# Fitting an antibody to a PqqD family protein

We start with an antibody Fv, a paired VH and VL, whose position on its target cannot be modelled with confidence. That target is a PqqD family protein from Paracoccus. Every structure and outcome here is computed, and none is measured.

Target sequence: MILQLGSVDFCRKVQILAYIPSPDCVACDMEEGIAILDLHSNTYFSLDPVGASVWRAIEASPSTLDDLARGIAGEYDVTPEVCRPDIAGLLDDMMQHGLVRTA

Starting design: VH: QVQLVQSGAEVKKPGASVKVSCKASGYDFLEEAMHWVRQAPGQGLEWMGRINTEEEHMKYAPRLQDRVTMTRDTSTSTVYMELSSLRSEDTAVYYCARGEKGGIFYWGQGTTVTVSS VL: DVVMTQSPLSLPVTLGQPASISCKSSQSPTYFVLNVPPNWFQQRPGQSPRRLIYWASSRDSGVPDRFSGSGSGTDFTLKISRVEAEDVGVYYCMQYNMSSYTFGQGTRLEIK

Predicted complex (target, then binder):
């Protein structure tokens, strides 16, 4: 006789979006930040130096909002809670203009 | 075909509230944020805010943030904009608008809100 | 916040002649700023706005090729090579910034 413990709750999986750069975009360093060229539209966008750090992290590996918040928090000596809303806003901006996508 | 259909014209007194609806069709309602833009008579366009329809995250223009509330109903693919403590300068045509590549592209037909004493 | 400044605000033009509208953006010192080239909208009398140009120079489908956009940085221009009667209306530039949109004041194009 096998004693079976009943399952009480299943943890709900939280879908956490990981961001990757659009394959049609290339970036180059600028004096203050980066420029991003969308090769399909031949359109230049730019990011300030802190936004560029977000882009470089995504470019290096697929990154979630939490990953980016922790990385920026460590780089700029702030807490993740402080920078998270700004990073979320930037990700939304980049998504709307086709610069990043979810993996 | 993307369509944004707004509720009808409203006449309100100062101090009241108004709630304008925008029913979306022809696209995945959860994929694109909905924006609200108003235009007072003879004047330019003023962005009021946006709502992310999937997570119901809002950003409001600072000038209006104390008086504007945006909500959505995913079961009816409808977004709502409520403006409280109405003043005569809130008399305007109110548009819902959906983003697309590059920015706002699809516009509702507009809802005239008249605030008169 | 970003301010979009259009000039001229009123533009009377003879039919068949070119028209040019300028839009200049200001930038506030903030972090996490994506600089996006602006949109141009046309609003004919009594109608909802219609997008003509996005990303400064990309023309939307169905927009006549007499409309063109150009510019970079903070200075952008909408040109109409030959103005037609149907072009009467108000033209707005709009810039996307920090999950927000900012419209210019509008330029009223009229046939004189």
């Amino acid at each position: 006789m096998i004693l079976q413990l009943g399952s009480v709750d299943f943890c709900r999986k939280v879908q956490i979006l990981a961001y990757i750069p659009s394959p049609d975009c290339v970036a180059c360093d600028m004096e203050e930040g980066i420029a991003i060229l969308d090769l399909h539209s031949n359109t230049y966008f730019s990011l300030d130096p802190v936004g560029a750090s977000v882009w470089r992290a995504i470019e290096a590996s697929p990154s979630t909002l939490d990953d980016l918040a922790r990385g920026i928090a460590g780089e700029y000596d702030v807490t993740p809670e402080v920078c998270r809303p700004d990073i979320a806003g930037l990700l939304d901006d980049m998504m709307q203009h086709g610069l990043v996508r979810t993996a | 075909q993307v369509q944004l259909v707004q509720s009808g014209a409203e006449v309100k007194k100062p101090g009241a509230s108004v709630k304008v609806s925008c029913k979306a069709s022809g696209y995945d309602f959860l994929e694109e944020a909905m924006h609200w833009v108003r235009q007072a008579p003879g004047q330019g366009l003023e962005w009021m805010g946006r709502i992310n329809t999937e997570e119901e995250h809002m950003k409001y223009a600072p000038r209006l943030q104390d008086r504007v509330t945006m909500t959505r109903d995913t079961s009816t693919s409808t977004v709502y904009m409520e403006l409280s403590s109405l003043r005569s300068e809130d008399t305007a045509v109110y548009y819902c608008a959906r983003g697309e590549k590059g920015g706002i592209f699809y516009w509702g037909q507009g809802t005239t809100v008249t605030v008169s004493s | 916040d970003v301010v979009m400044t259009q000039s001229p605000l009123s533009l009377p033009v003879t039919l068949g002649q070119p028209a040019s509208i300028s839009c200049k953006s200001s930038q506030s010192p903030t972090y996490f700023v994506l600089n996006v080239p602006p949109n141009w909208f046309q609003q004919r009398p009594g109608q909802s706005p219609r997008r003509l140009i996005y990303w400064a120079s990309s023309r939307d489908s169905g927009v006549p090729d007499r409309f063109s956009g150009s510019g970079s940085g903070t200075d952008f221009t909408l040109k109409i090579s030959r103005v037609e009667a149907e072009d009467v209306g108000v033209y707005y530039c709009m810039q996307y910034n920090m999950s927000s949109y900012t419209f210019g004041q509008g330029t009223r194009l009229e046939i004189k």

Binder residues carry the label VH or VL and are numbered sequentially along each chain. Each trial makes its swaps on the best design so far, which we call the template.

## CDR-L1 and CDR-H3

We begin with VL T30→R, in CDR-L1, and the design ranks far higher. It now has a defined pose, in which the arginine grazes D86 on a target helix. Attraction between opposite charges may help, though so light a contact hardly explains so large a gain. This variant becomes the template.

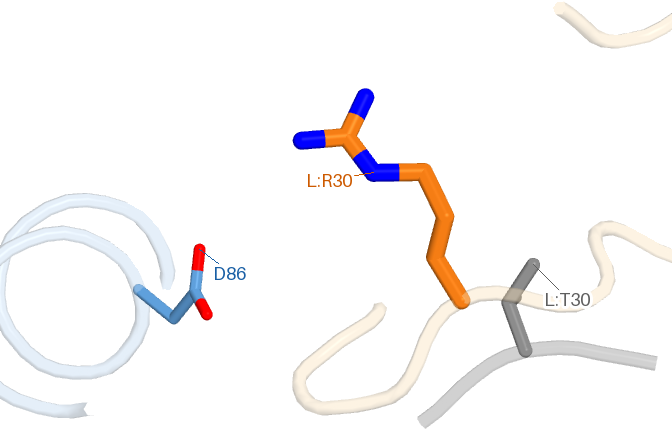
VL T30→R beside target D86, with the old side chain in gray, the new one in orange and the target in blue. The close-ups each come from a single predicted structure, whose polar contacts are dashed; some don't hold up in repeat predictions, and the text doesn't count them.

Next comes VH K101→Y + VL L34→Y, and predicted affinity decreases sharply. In the template, VH K101 in CDR-H3 only brushes target H40 and S41, whereas VL L34 in CDR-L1 nestles among target L47, D93, M94, H97 and L99. With both tyrosines, no reliable pose emerges. Crowding in that largely hydrophobic pocket is a reasonable guess, but this trial cannot separate the swaps.

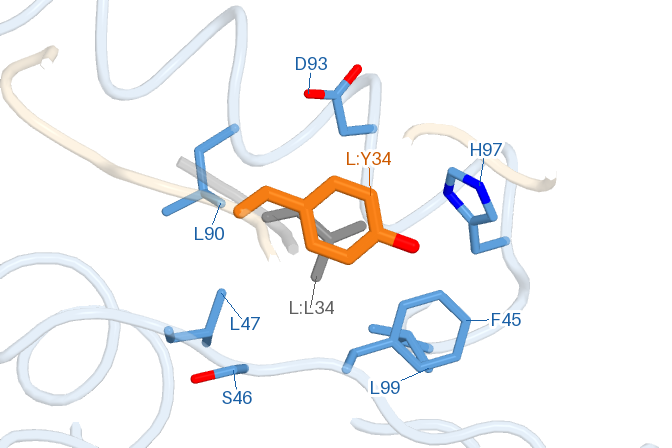
VL L34→Y among target residues including L47, D93, H97 and L99.

## CDR-H1 and CDR-L3

With VH E32→S, in CDR-H1, the design ranks far lower. The swap removes a negative charge and shortens the side chain, yet neither glutamate nor serine keeps a steady hold on the target. The contacts leave this loss unexplained.

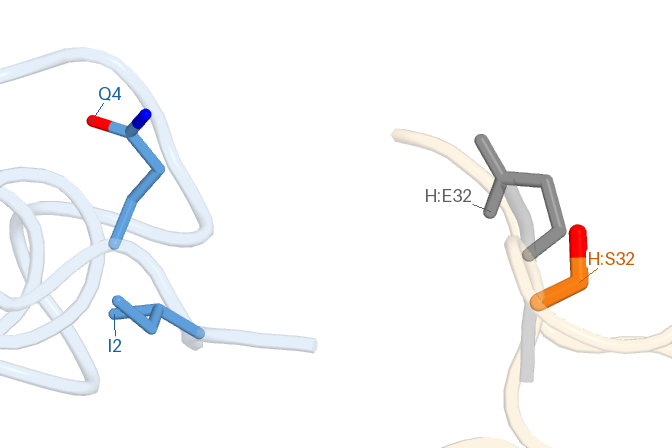
VH E32→S with target I2 and Q4.

Over in CDR-L3, VL Y96→R brings a large decrease in predicted affinity. The tyrosine hydrogen-bonds to target D93 and Q96 and rests against D93 and H97, all on a helix. Arginine might seem a natural partner for the aspartate, but the pose becomes uncertain. The site apparently prefers a flat ring with a hydroxyl to a flexible, charged chain.

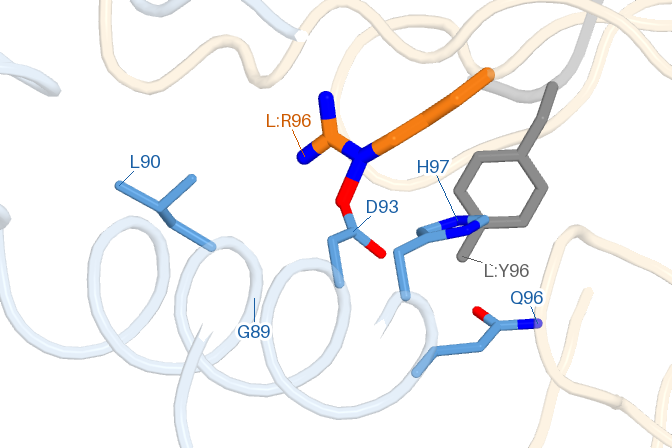
VL Y96→R with target residues including D93, Q96 and H97.

## Along the VL loops

Back in CDR-L1, VL Y31→R ranks far lower than the template. Tyrosine lies against target D48 and V50, while arginine keeps only V50. Again a nearby aspartate is no guarantee that arginine will fit, and the ring probably covers this surface better.

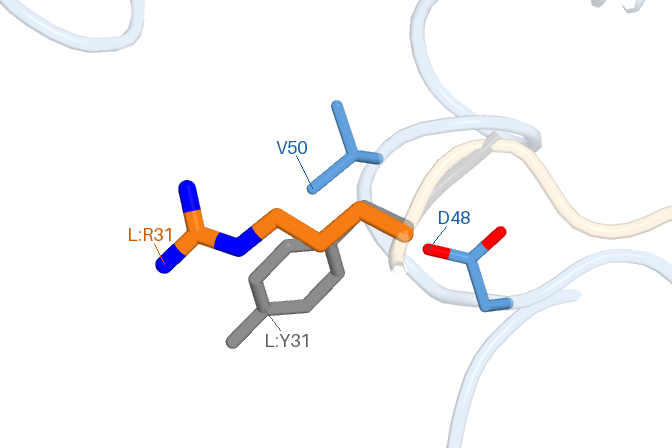
VL Y31→R beside target D48 and V50.

One position earlier, we try VL R30→Y, and the design ranks lower. The glancing contact with target D86 gives way to an equally faint one with target D48. Arginine outranks both threonine and tyrosine here, which suggests that its positive charge is useful near this acidic surface. The template keeps it.

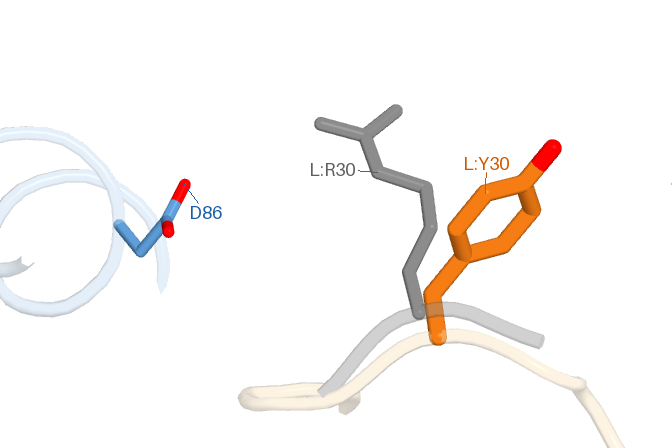
VL R30→Y with target D86.

For VL V36→K + VL Y96→A, predicted affinity decreases steeply. VL V36, in CDR-L1, normally sits against target F45 and H97, and lysine brings a charge to that ring-lined spot. Alanine, meanwhile, cannot make the tyrosine's hydrogen bonds to target D93 and Q96. The antibody can no longer be placed reliably, and either swap could be responsible.

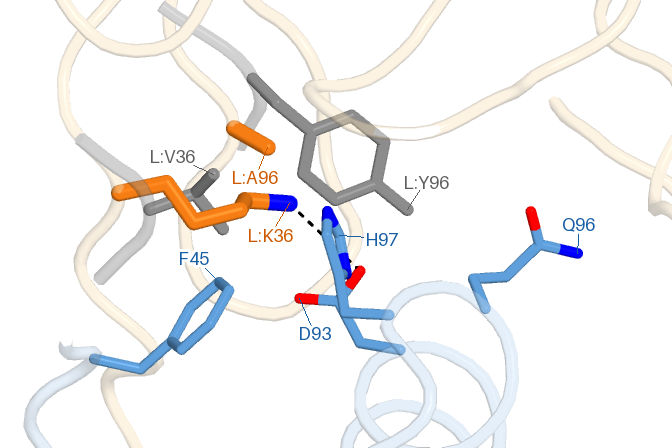
VL V36→K + VL Y96→A with target F45, D93, Q96 and H97.

## The VH loops and the edge of CDR-L3

The pair VH H57→S + VL S99→L ranks lower. At VH position 57, in CDR-H2, neither residue engages the target consistently. In CDR-L3, VL S99 just reaches target D93, whereas leucine leans on D92 and D93 and adds a hydrogen bond from its backbone to D93. So the design gains contacts and still loses ground. A greasy side chain beside acidic groups may carry a cost, or the histidine may matter indirectly.

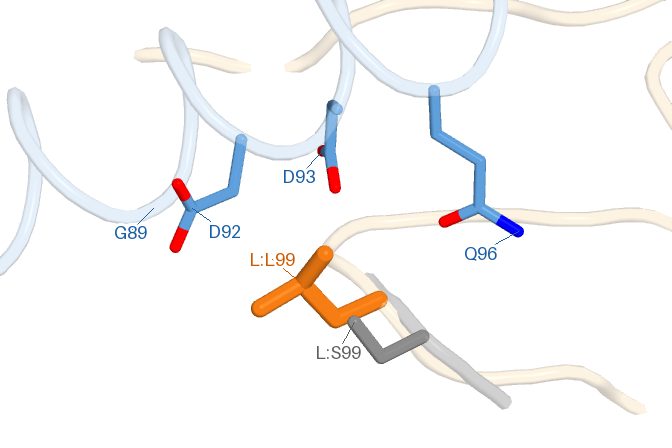
VL S99→L with target G89, D92, D93 and Q96.

With VH F29→W + VH R50→L, the ranking is essentially unchanged. These positions, in CDR-H1 and CDR-H2 respectively, make no lasting contact with the target before or after the swaps, which fits a neutral result. We keep the existing template.

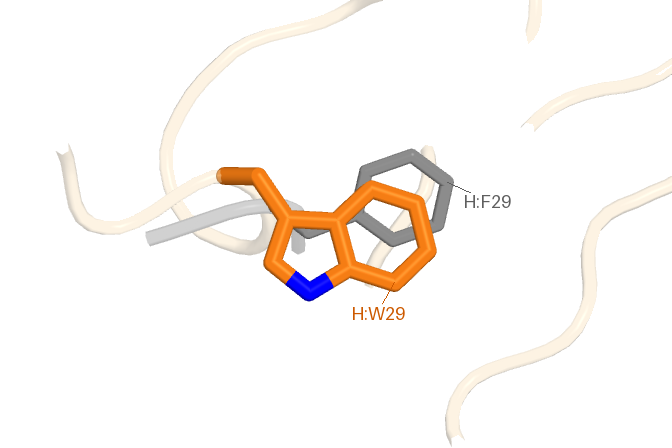
VH F29→W, with no target residue near enough to be drawn.

## CDR-L1 between the target's strand and helices

Now take VH E31→Y + VL V36→L, which ranks far lower. VH E31, in CDR-H1, has no stable partner on the target, while VL V36 meets target F45 and H97. The variant has no dependable pose. Leucine is still hydrophobic but may be too long for the site, although the VH swap could equally be the cause.

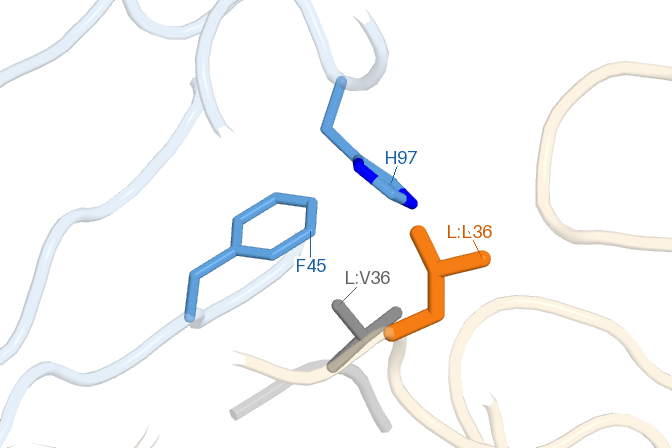
VL V36→L with target F45 and H97, the variant laid onto the template's pose.

Predicted affinity decreases greatly with VL L34→G + VL S99→G. Glycine leaves no side chain to fill the pocket around target L47, M94 and L99, and it can loosen both loops. The pose becomes unclear. Since VL S99 only skims target D93, the missing leucine is the likelier cause, but the pairing leaves that open.

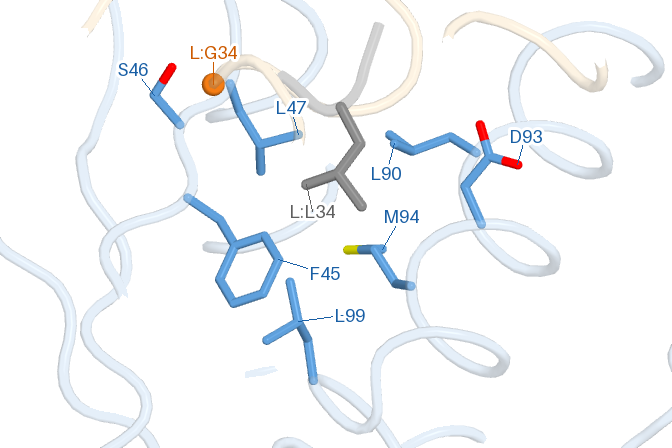
VL L34→G laid onto the template's pose, with target residues including L47, M94 and L99.

The single swap VL N35→K ranks far lower. Asparagine pairs backbone to backbone with S46 on a target strand, and its side chain also touches and hydrogen-bonds to that serine. Lysine preserves only the backbone bond. We can infer that the short, polar amide contributes something that main-chain pairing alone cannot supply.

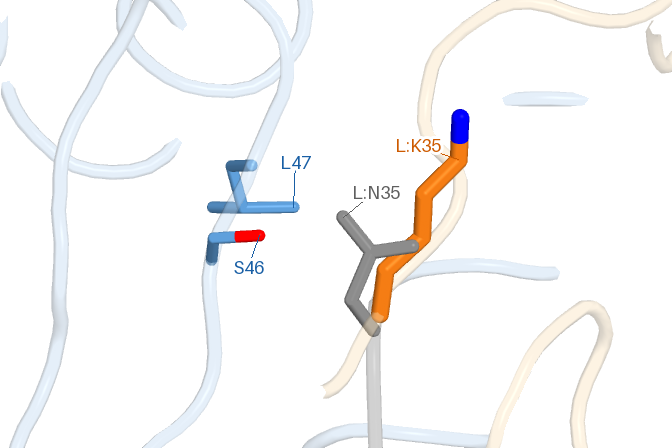
VL N35→K beside target S46 and L47.

Next door, VL V36→N produces a large decrease in predicted affinity. Valine's contacts with target F45 and H97 give way to an unresolved pose. This time the position changes alone, and since asparagine is similar in size but polar, hydrophobic character seems to matter. Valine's compact, branched shape may count too, which would fit the earlier pairs containing lysine and leucine.

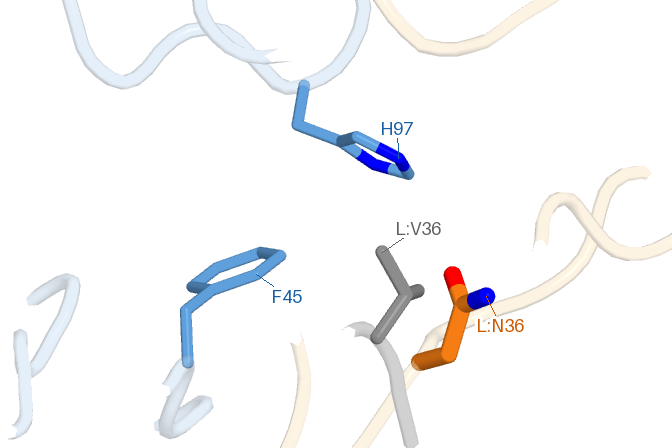
VL V36→N beside target F45 and H97.

When we combine VL F32→K + VL L34→M, the design ranks far lower. VL F32 lies among target V50, V54, I72, D86, I87 and L90, a mostly hydrophobic surface built from helices, and its backbone hydrogen-bonds to target D48. The variant finds no convincing placement. Burying lysine there is probably costly, while methionine is a milder change in the leucine's pocket, but we see only their joint effect.

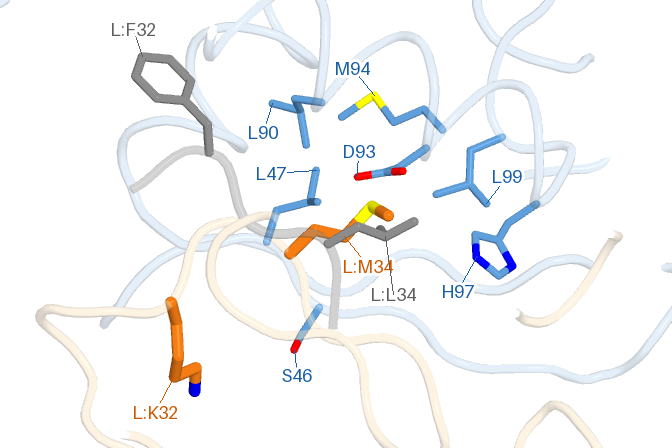
VL F32→K + VL L34→M with target residues including L47, L90, M94 and H97.

The next trial, VH L30→Y + VL P37→L, also ranks far lower. VH L30, in CDR-H1, makes no persistent target contact, while VL P37 rests on T43 and F45 of the target strand. After the swaps, the pose is in doubt. Proline may both cover the strand and stiffen CDR-L1, though its share of the loss is unknown.

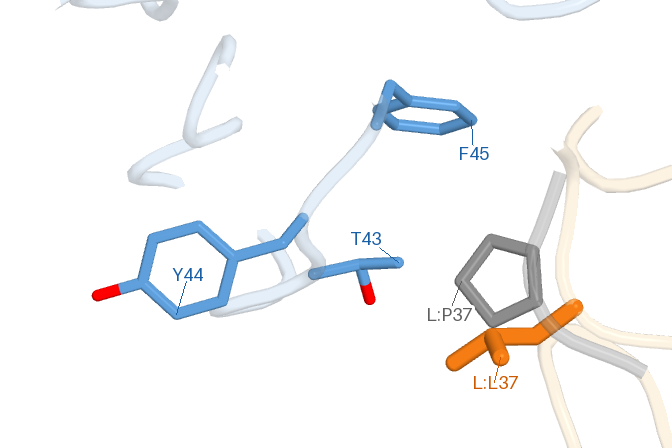
VL P37→L with target T43, Y44 and F45.

We return to VL L34→Y, now alone, and predicted affinity decreases sharply. Leucine's fit among target L47, D93, M94, H97 and L99 again gives way to an uncertain pose. This swap is therefore damaging even without VH K101→Y. The pocket probably cannot accommodate a larger, rigid ring with a polar tip.

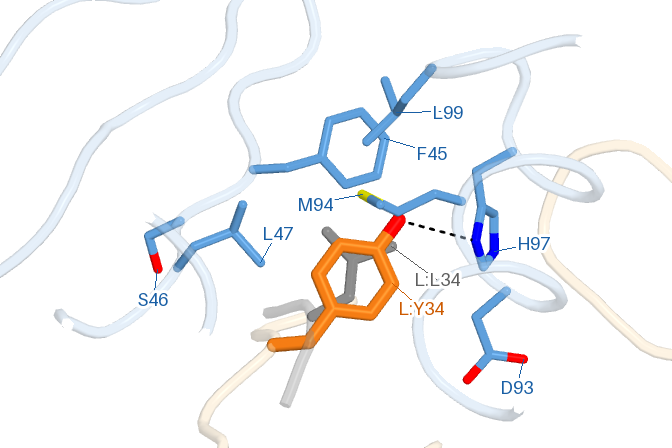
VL L34→Y with target residues including L47, M94, H97 and L99.

## CDR-H2 and CDR-L2

With VH H57→W + VL S58→N, the design ranks far higher and becomes the template. Where histidine has no steady partner, tryptophan lies against G6 and F10 on a helix near the target's N-terminus. Glycine's lack of a side chain plausibly leaves room for the broad ring. In CDR-L2, asparagine trades serine's faint touch on target S41 for a hydrogen bond to target T43. The unchanged VH R50 also gains a salt bridge to target D92. All these contacts may contribute, and neither swap can take the credit alone.

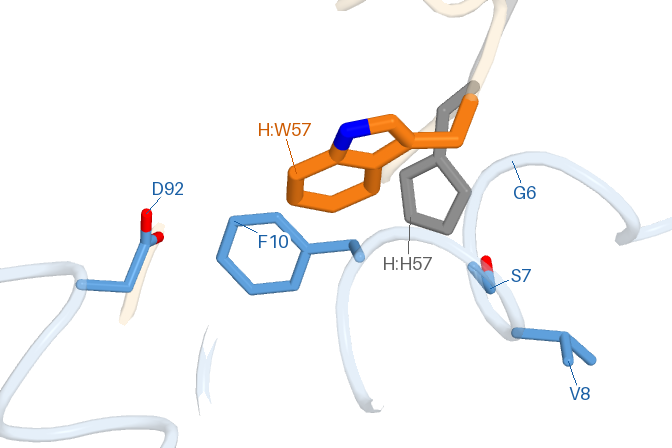
VH H57→W with target residues including G6, F10 and D92.

## The whole interface

The best design overall carries VL T30→R + VH H57→W + VL S58→N. It ranks far higher than the start, and its interface is predicted with moderate confidence.

Final design: VH: QVQLVQSGAEVKKPGASVKVSCKASGYDFLEEAMHWVRQAPGQGLEWMGRINTEEEWMKYAPRLQDRVTMTRDTSTSTVYMELSSLRSEDTAVYYCARGEKGGIFYWGQGTTVTVSS VL: DVVMTQSPLSLPVTLGQPASISCKSSQSPRYFVLNVPPNWFQQRPGQSPRRLIYWASNRDSGVPDRFSGSGSGTDFTLKISRVEAEDVGVYYCMQYNMSSYTFGQGTRLEIK

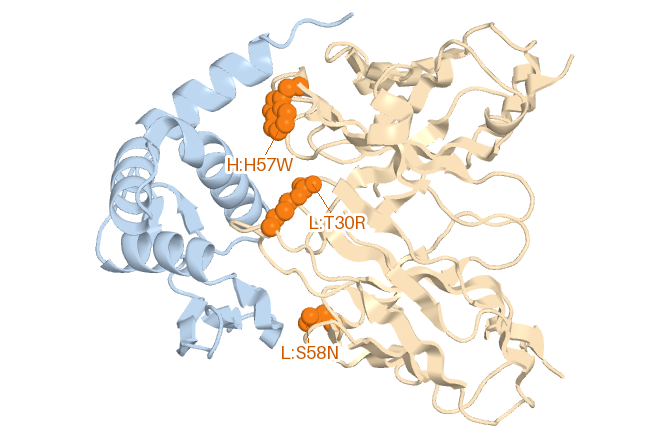
The final complex, with the target in pale blue, the binder in pale orange and side chains that differ from the start as orange spheres.

So what does this target want? The predictions favor an interface centered on CDR-L1. They call for tyrosine at VL 31 over target D48 and V50, and leucine at VL 34 in the pocket by target L47 and M94. Along the strand, they prefer asparagine at VL 35 to bond with target S46, and a compact valine at VL 36 against target F45 and H97. The ring of VL F32 and the rigid VL P37 also look well suited, though both are varied only in pairs.

Around that loop, VL Y96 supplies a ring and hydrogen bonds near target D93 and Q96, and VL W55, never varied, covers target S41, T43, F45 and H97. The predictions also favor arginine at VL 30, although it is not among the final steady contacts. They reward a large aromatic at VH 57 together with a hydrogen-bonding amide at VL 58, a setting in which VH R50 reaches target D92.

They disfavor trading VL Y31 or VL Y96 for arginine, putting a bulky ring at VL 34, placing lysine at VL 35 or making VL 36 polar. They also favor keeping glutamate at VH 32, a reminder that a residue can matter without steadily touching the target.